Q: The target is a glutaredoxin from Pasteurellaceae: MLVEIYGCLSCLYCVRAKQLAEKMAIELADFEFKFIDMIAEGISKQDLAVRVGKAVDTVPQIFLDDQAVGGCTEFQQLVKQKFDIEL

The starting binder is an antibody Fv, numbered sequentially along each chain: VH: QVQLVQSGAEVKKPGASVKVSCKASGYTFTDHAIHWVRQAPGQGLEWMGYIDPFTGSTKYNEKFKGKATMTSDTSASTAYMELSSLRSDDTAVYYCARLGTPFDDDDDYWGQGTTVTVSS VL: DIVMTQSPSTLSASVGDRVTITCKASQSIPKYLAWYQQKPGKAPKLLISDADTLQSGVPSRFSGSGSGTEFTLTISSLQPDDFATYFCQQDYQLPFTFGQGTKLEIK

Predicted starting complex, target first:
């Protein structure tokens, strides 16, 4: 299972999403995550909108096994519901 | 209007502790980190760490681990920083700040600073 | 820790002058660089974020440039209100670090 987090290191919601993924890596077997630094990689919200299939208004944007989850709030809700893990 | 208001100046003896408050208003307190920055007299700026008011999670500059303790009270929209075992070289102005982030284009908001003087 | 090195440490200039202040990072920090202005007894004021993004309410005579390890702050025509100390700061990697400052003085 792979989680991808697109964002920036100075964004609190991106840090929260990363912290949740780090907790998942401790608690779940066969789990990996990547943090993709949009500033370092030159990735825009418009670039992500193509992959998501709709406008992207906020960061982070999270994908679980290539499926768009949404932002930090949606990611927290999904992880709580599926795995009973929370920050 | 976003505002950070800090507690007043403190004069302490070596070995004492001090707790500086930072009251936030004009925004949802749990949506943004509160950073702490120190400036010794005639010196530059040093980032001390931040607290995430939503999770209570903290990140410290290693230089200040064991010296500084950052907390928050979400019901009071207030962040705190406690300095322990004060020494004369802890004499500084201490700022709290809500720092802007990329993609949201938010500006910075800084407290007025709290002068802590440690003298024998 | 990422060391931020500013030059010059002190700069004397006259009203109307073009002024350039340089900041070097000890490692690449893409565009995670801010410029601050500080006057005596006041909190720092953010001028430029993300190396080159001018903050709201900051006069257009201020501009930033650079990426990676070398960055500049430029004041195109110095005004009396611009005499202050200037700091660069990286927010790429913890701990966040500031340059040592550049004091801009009237000549």

Where do they meet?

A: The site includes the target's loop from C8 to C11, the helix carrying L12, Y13, R16 and Q19, and a patch around M38, I39, K45 and V59. Structures and binding outcomes alike are a computer model's predictions, not measurements.

Q: Heavy-chain F103, in CDR-H3, rests against target C8, M38, I39, K45 and V59, and its backbone hydrogen-bonds to K45. Does F103→L leave the antibody binding the target better or worse than the starting design, our template?

A: Neither; predicted binding looks about equal. Leucine gives up the packing against target K45 but keeps the other contacts, so it seems to cover this largely hydrophobic patch adequately without a ring.

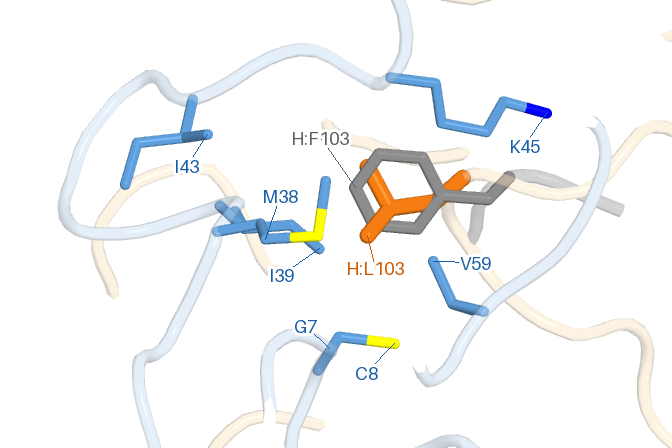
Heavy-chain F103→L, with the old side chain gray, the new one orange, and target residues including M38, I39 and V59 blue. The close-ups each come from a single predicted structure, whose polar contacts are dashed; some don't hold up in repeat predictions, and the text doesn't count them.

Q: Light-chain D91, in CDR-L3, only grazes target S10. Is D91→Q beneficial, detrimental or neutral?

A: Neutral, by prediction. Glutamine grazes the same serine, suggesting that the charge here matters little. Elsewhere, heavy-chain D104 gains a hydrogen bond to the backbone of target V59, while heavy-chain T101 comes away from target S10.

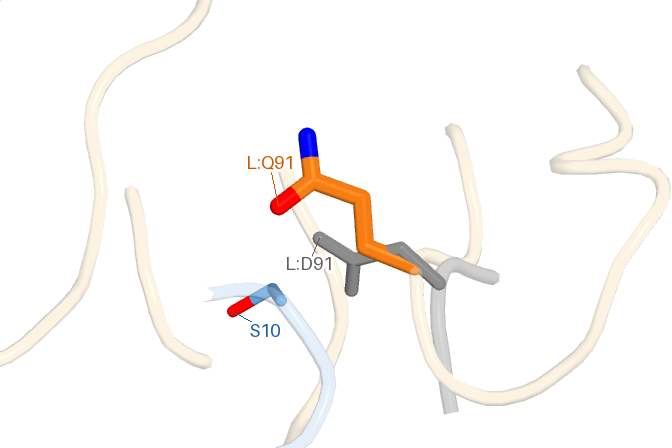
Light-chain D91→Q beside target S10.

Q: Back at heavy-chain F103 and its hydrophobic patch, does the F103→V mutant gain or lose affinity?

A: It is predicted to lose affinity. Valine holds on to target V59 alone, and the backbone hydrogen bond goes, as does the contact between heavy-chain T101 and target S10. Valine is probably too short to span the patch.

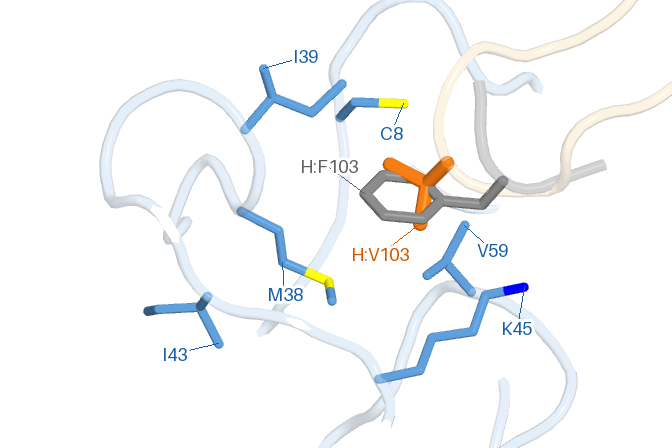
Heavy-chain F103→V with target C8, M38, I39, K45 and V59.

Q: Heavy-chain T30, in CDR-H1, hydrogen-bonds through its backbone to target R16. Would T30→Q hurt binding?

A: No, the model expects no real effect. The bond persists, plausibly because it does not depend on the side chain. Heavy-chain T101 loses its packing against target S10 here too, without evident cost.

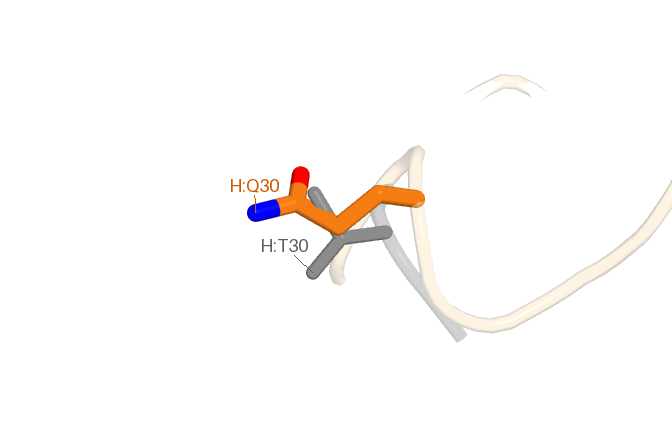
Heavy-chain T30→Q, with no target residue near enough to draw.

Q: How would binding shift with heavy-chain F103→W, replacing the ring that lies against target M38, I39 and their neighbours?

A: It is expected to weaken. Tryptophan touches the same residues and keeps the backbone hydrogen bond, so the contacts do not explain the drop. Its bulkier ring may fit less comfortably.

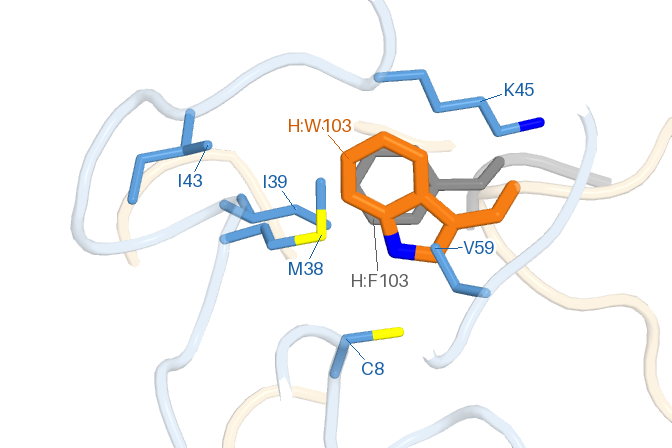
Heavy-chain F103→W among target C8, M38, I39, K45 and V59.

Q: Heavy-chain D31, in CDR-H1, hydrogen-bonds to target Y13. Is D31→R an upgrade?

A: No, more of a sidegrade in the predictions. Arginine loses the bond and merely brushes target L12 and Y13. That even a charge reversal is tolerated suggests the aspartate contributes little.

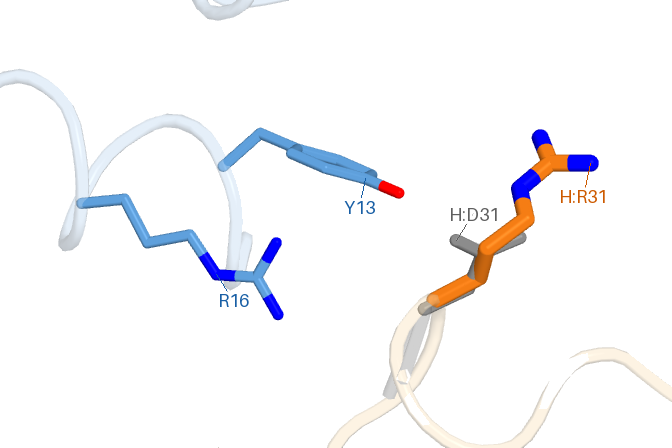
Heavy-chain D31→R near target Y13 and R16.

Q: Heavy-chain D31→V replaces that same partner of target Y13. Does this mutant hold the target more tightly or more loosely than the template does?

A: Neither; modelled binding is about level. Valine leans against the tyrosine, and this nonpolar contact may stand in for the hydrogen bond.

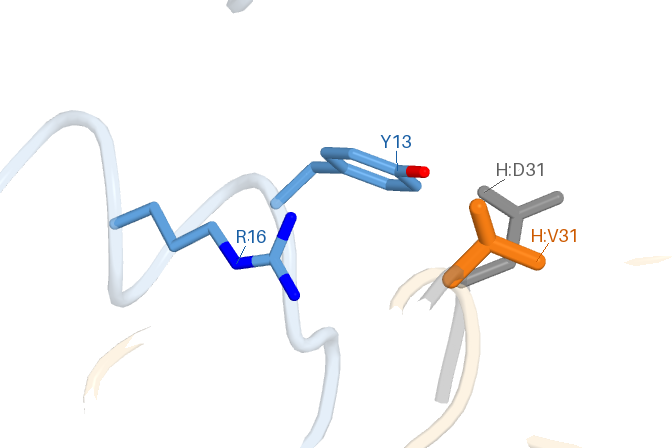
Heavy-chain D31→V near target Y13 and R16.

Q: Light-chain Y92, in CDR-L3, makes glancing contact with target D37. Which label suits Y92→W: beneficial, detrimental or neutral?

A: The prediction is neutral. Tryptophan settles against target I39, a reasonable hydrophobic pairing that apparently adds little. The starting design remains the template.

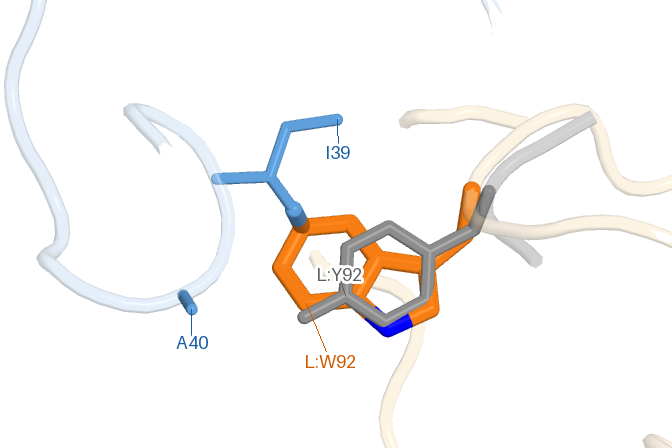
Light-chain Y92→W by target I39 and A40, with the old binder overlaid on the new pose.

Q: Light-chain K31, in CDR-L1, just skims target I39. Does the K31→E mutant gain or lose affinity?

A: It gains predicted affinity and becomes the template. Glutamate has no lasting contact with the target, so no direct interaction accounts for this. Replacing a positive charge with a negative one might improve longer-range electrostatics or alter how the loop sits.

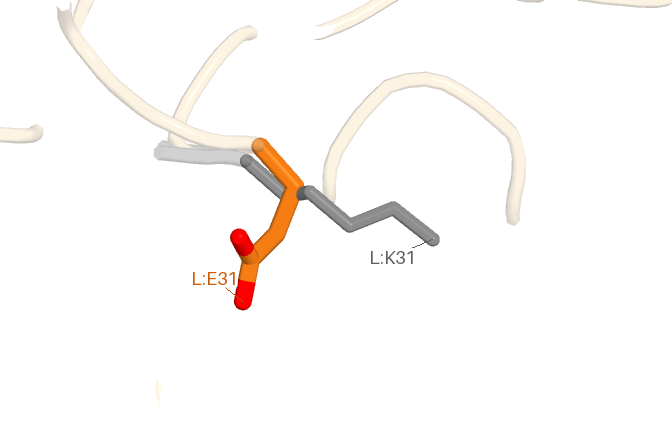
Light-chain K31→E, with the old binder overlaid on the new pose and no target residue close enough to show.

Q: Heavy-chain D52, in CDR-H2, sits against target L12 and R16 and forms a salt bridge with that arginine. Would D52→I hurt binding?

A: Yes, it is predicted to hurt badly. The model cannot place this mutant reliably, so its contacts are unknown. Isoleucine cannot form the salt bridge, and leaving target R16 without its counter-charge is the likely cause.

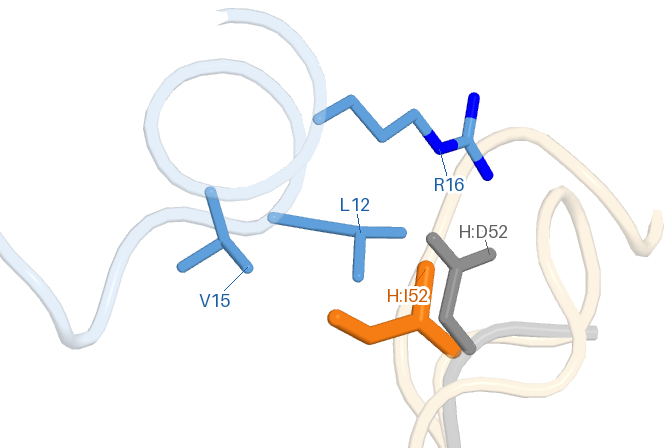
Heavy-chain D52→I superimposed on the template's pose, with target L12, V15 and R16.

Q: In this template, heavy-chain F103 still covers target C8, M38, I39, K45 and V59. How would binding shift with F103→I?

A: It would likely weaken, according to the model. Isoleucine retains those contacts and the backbone hydrogen bond, and heavy-chain D104 even gains a salt bridge to target K45, so the contacts leave this unexplained. Shape may matter: isoleucine and valine both branch right beside the backbone, whereas leucine and phenylalanine branch farther out.

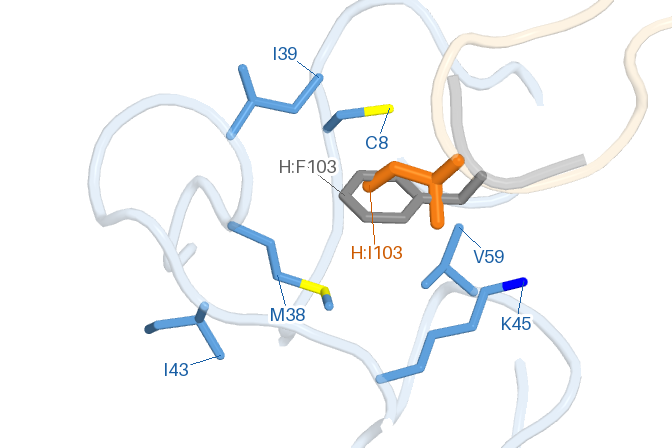
Heavy-chain F103→I with target C8, M38, I39, K45 and V59.

Q: Heavy-chain T55, in CDR-H2, lightly touches target R16, Q19 and L87. Is T55→R an upgrade?

A: No, a predicted downgrade. Arginine hydrogen-bonds to target Q19 and lies against target L87, but heavy-chain S57 loses its own bond to that glutamine. The swap may simply trade bonding partners while putting a positive charge unfavorably close to target R16.

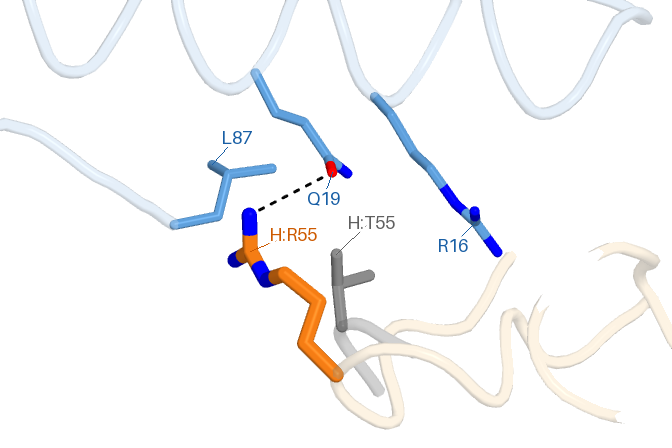
Heavy-chain T55→R beside target R16, Q19 and L87.

Q: Light-chain P30, in CDR-L1, touches target A40 in the starting design but has no stable contact in the current template. Is the P30→R mutant a better binder or a worse one?

A: Far better, by prediction, and this mutant becomes the template. Arginine hydrogen-bonds to the backbone of target I39 and A40 and rests against target G42. Carbonyl oxygens left exposed at a helix end suit a long, positively charged donor, which probably explains the gain. It comes despite heavy-chain D31 losing a backbone hydrogen bond to target Y13.

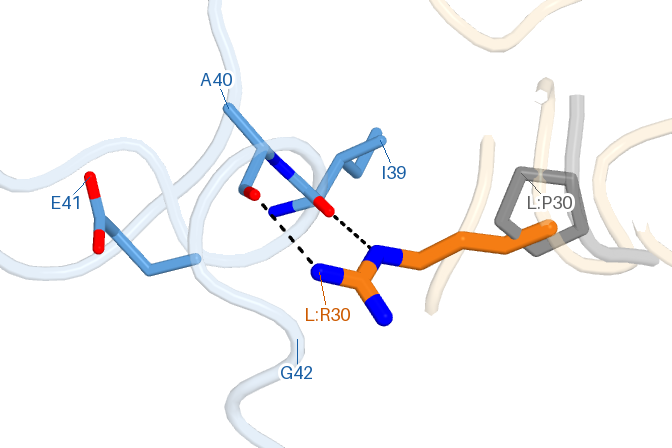
Light-chain P30→R with target I39, A40, E41 and G42.

Q: Heavy-chain Y50, in CDR-H2, brushes target L9 and V15. Is Y50→F beneficial, detrimental or neutral?

A: Neutral in the model, so tyrosine stays. Phenylalanine keeps only a faint touch on target L9, and the missing hydroxyl appears unimportant.

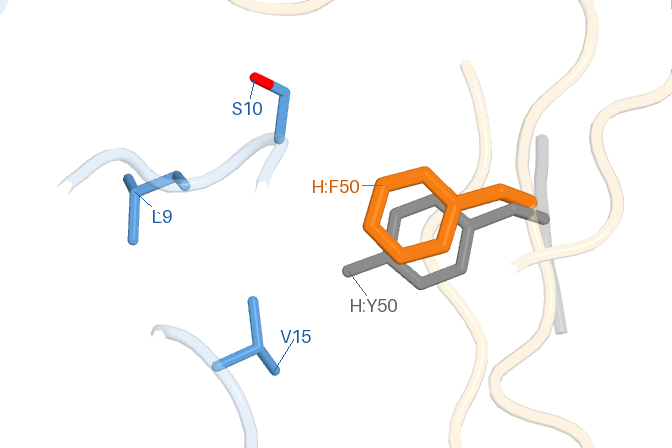
Heavy-chain Y50→F near target L9, S10 and V15.

Q: Heavy-chain G100, in CDR-H3, makes no consistent contact with the target. Does G100→R gain or lose affinity?

A: It is computed to gain affinity, and the swap is kept. Arginine has no settled target contact either, but heavy-chain D31 regains its backbone hydrogen bond to target Y13, and light-chain L94 now meets target S10. The benefit may be indirect, through a change in how the loops sit.

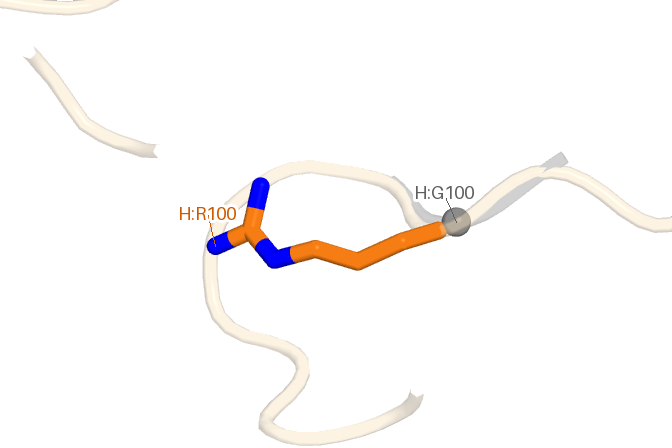
Heavy-chain G100→R, with no target residue within drawing distance.

Q: Which design ranks best overall?

A: The one carrying light-chain K31→E, light-chain P30→R and heavy-chain G100→R. Its predicted binding is far better than the starting design's, and its interface is modelled with confidence.

Its sequence is: VH: QVQLVQSGAEVKKPGASVKVSCKASGYTFTDHAIHWVRQAPGQGLEWMGYIDPFTGSTKYNEKFKGKATMTSDTSASTAYMELSSLRSDDTAVYYCARLRTPFDDDDDYWGQGTTVTVSS VL: DIVMTQSPSTLSASVGDRVTITCKASQSIREYLAWYQQKPGKAPKLLISDADTLQSGVPSRFSGSGSGTEFTLTISSLQPDDFATYFCQQDYQLPFTFGQGTKLEIK

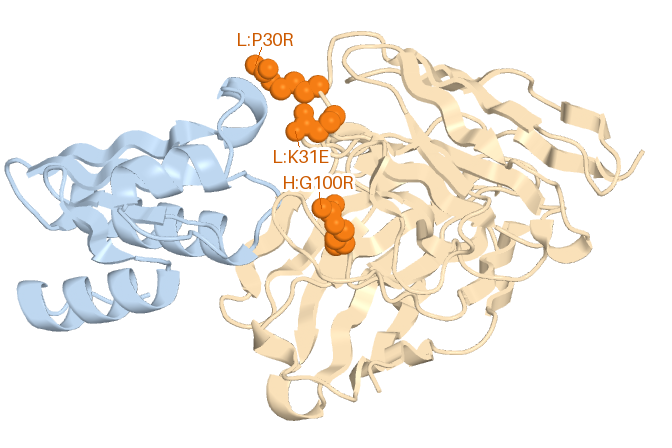
The whole final complex, with the target pale blue, the binder pale orange and the side chains that differ from the start as orange spheres.

Q: What does this target want from a binder?

A: The predictions favor aspartate at heavy-chain 52 to pair with target R16, and arginine at light-chain 30 to reach the backbone of target I39 and A40. At heavy-chain 103 they favor phenylalanine or leucine, hydrophobic side chains that seem to fit the patch around target M38, I39 and V59.

They also prefer glutamate at light-chain 31 and arginine at heavy-chain 100, although neither holds the target directly. Heavy-chain 30, 31 and 50 and light-chain 91 and 92 tolerate the swaps tried without benefiting.

They argue against replacing the heavy-chain 52 acid with isoleucine, putting arginine at heavy-chain 55 near target R16, and using valine, isoleucine or tryptophan at heavy-chain 103. Keeping or adding contacts does not by itself improve predicted binding; shape and charge apparently have to suit the site too.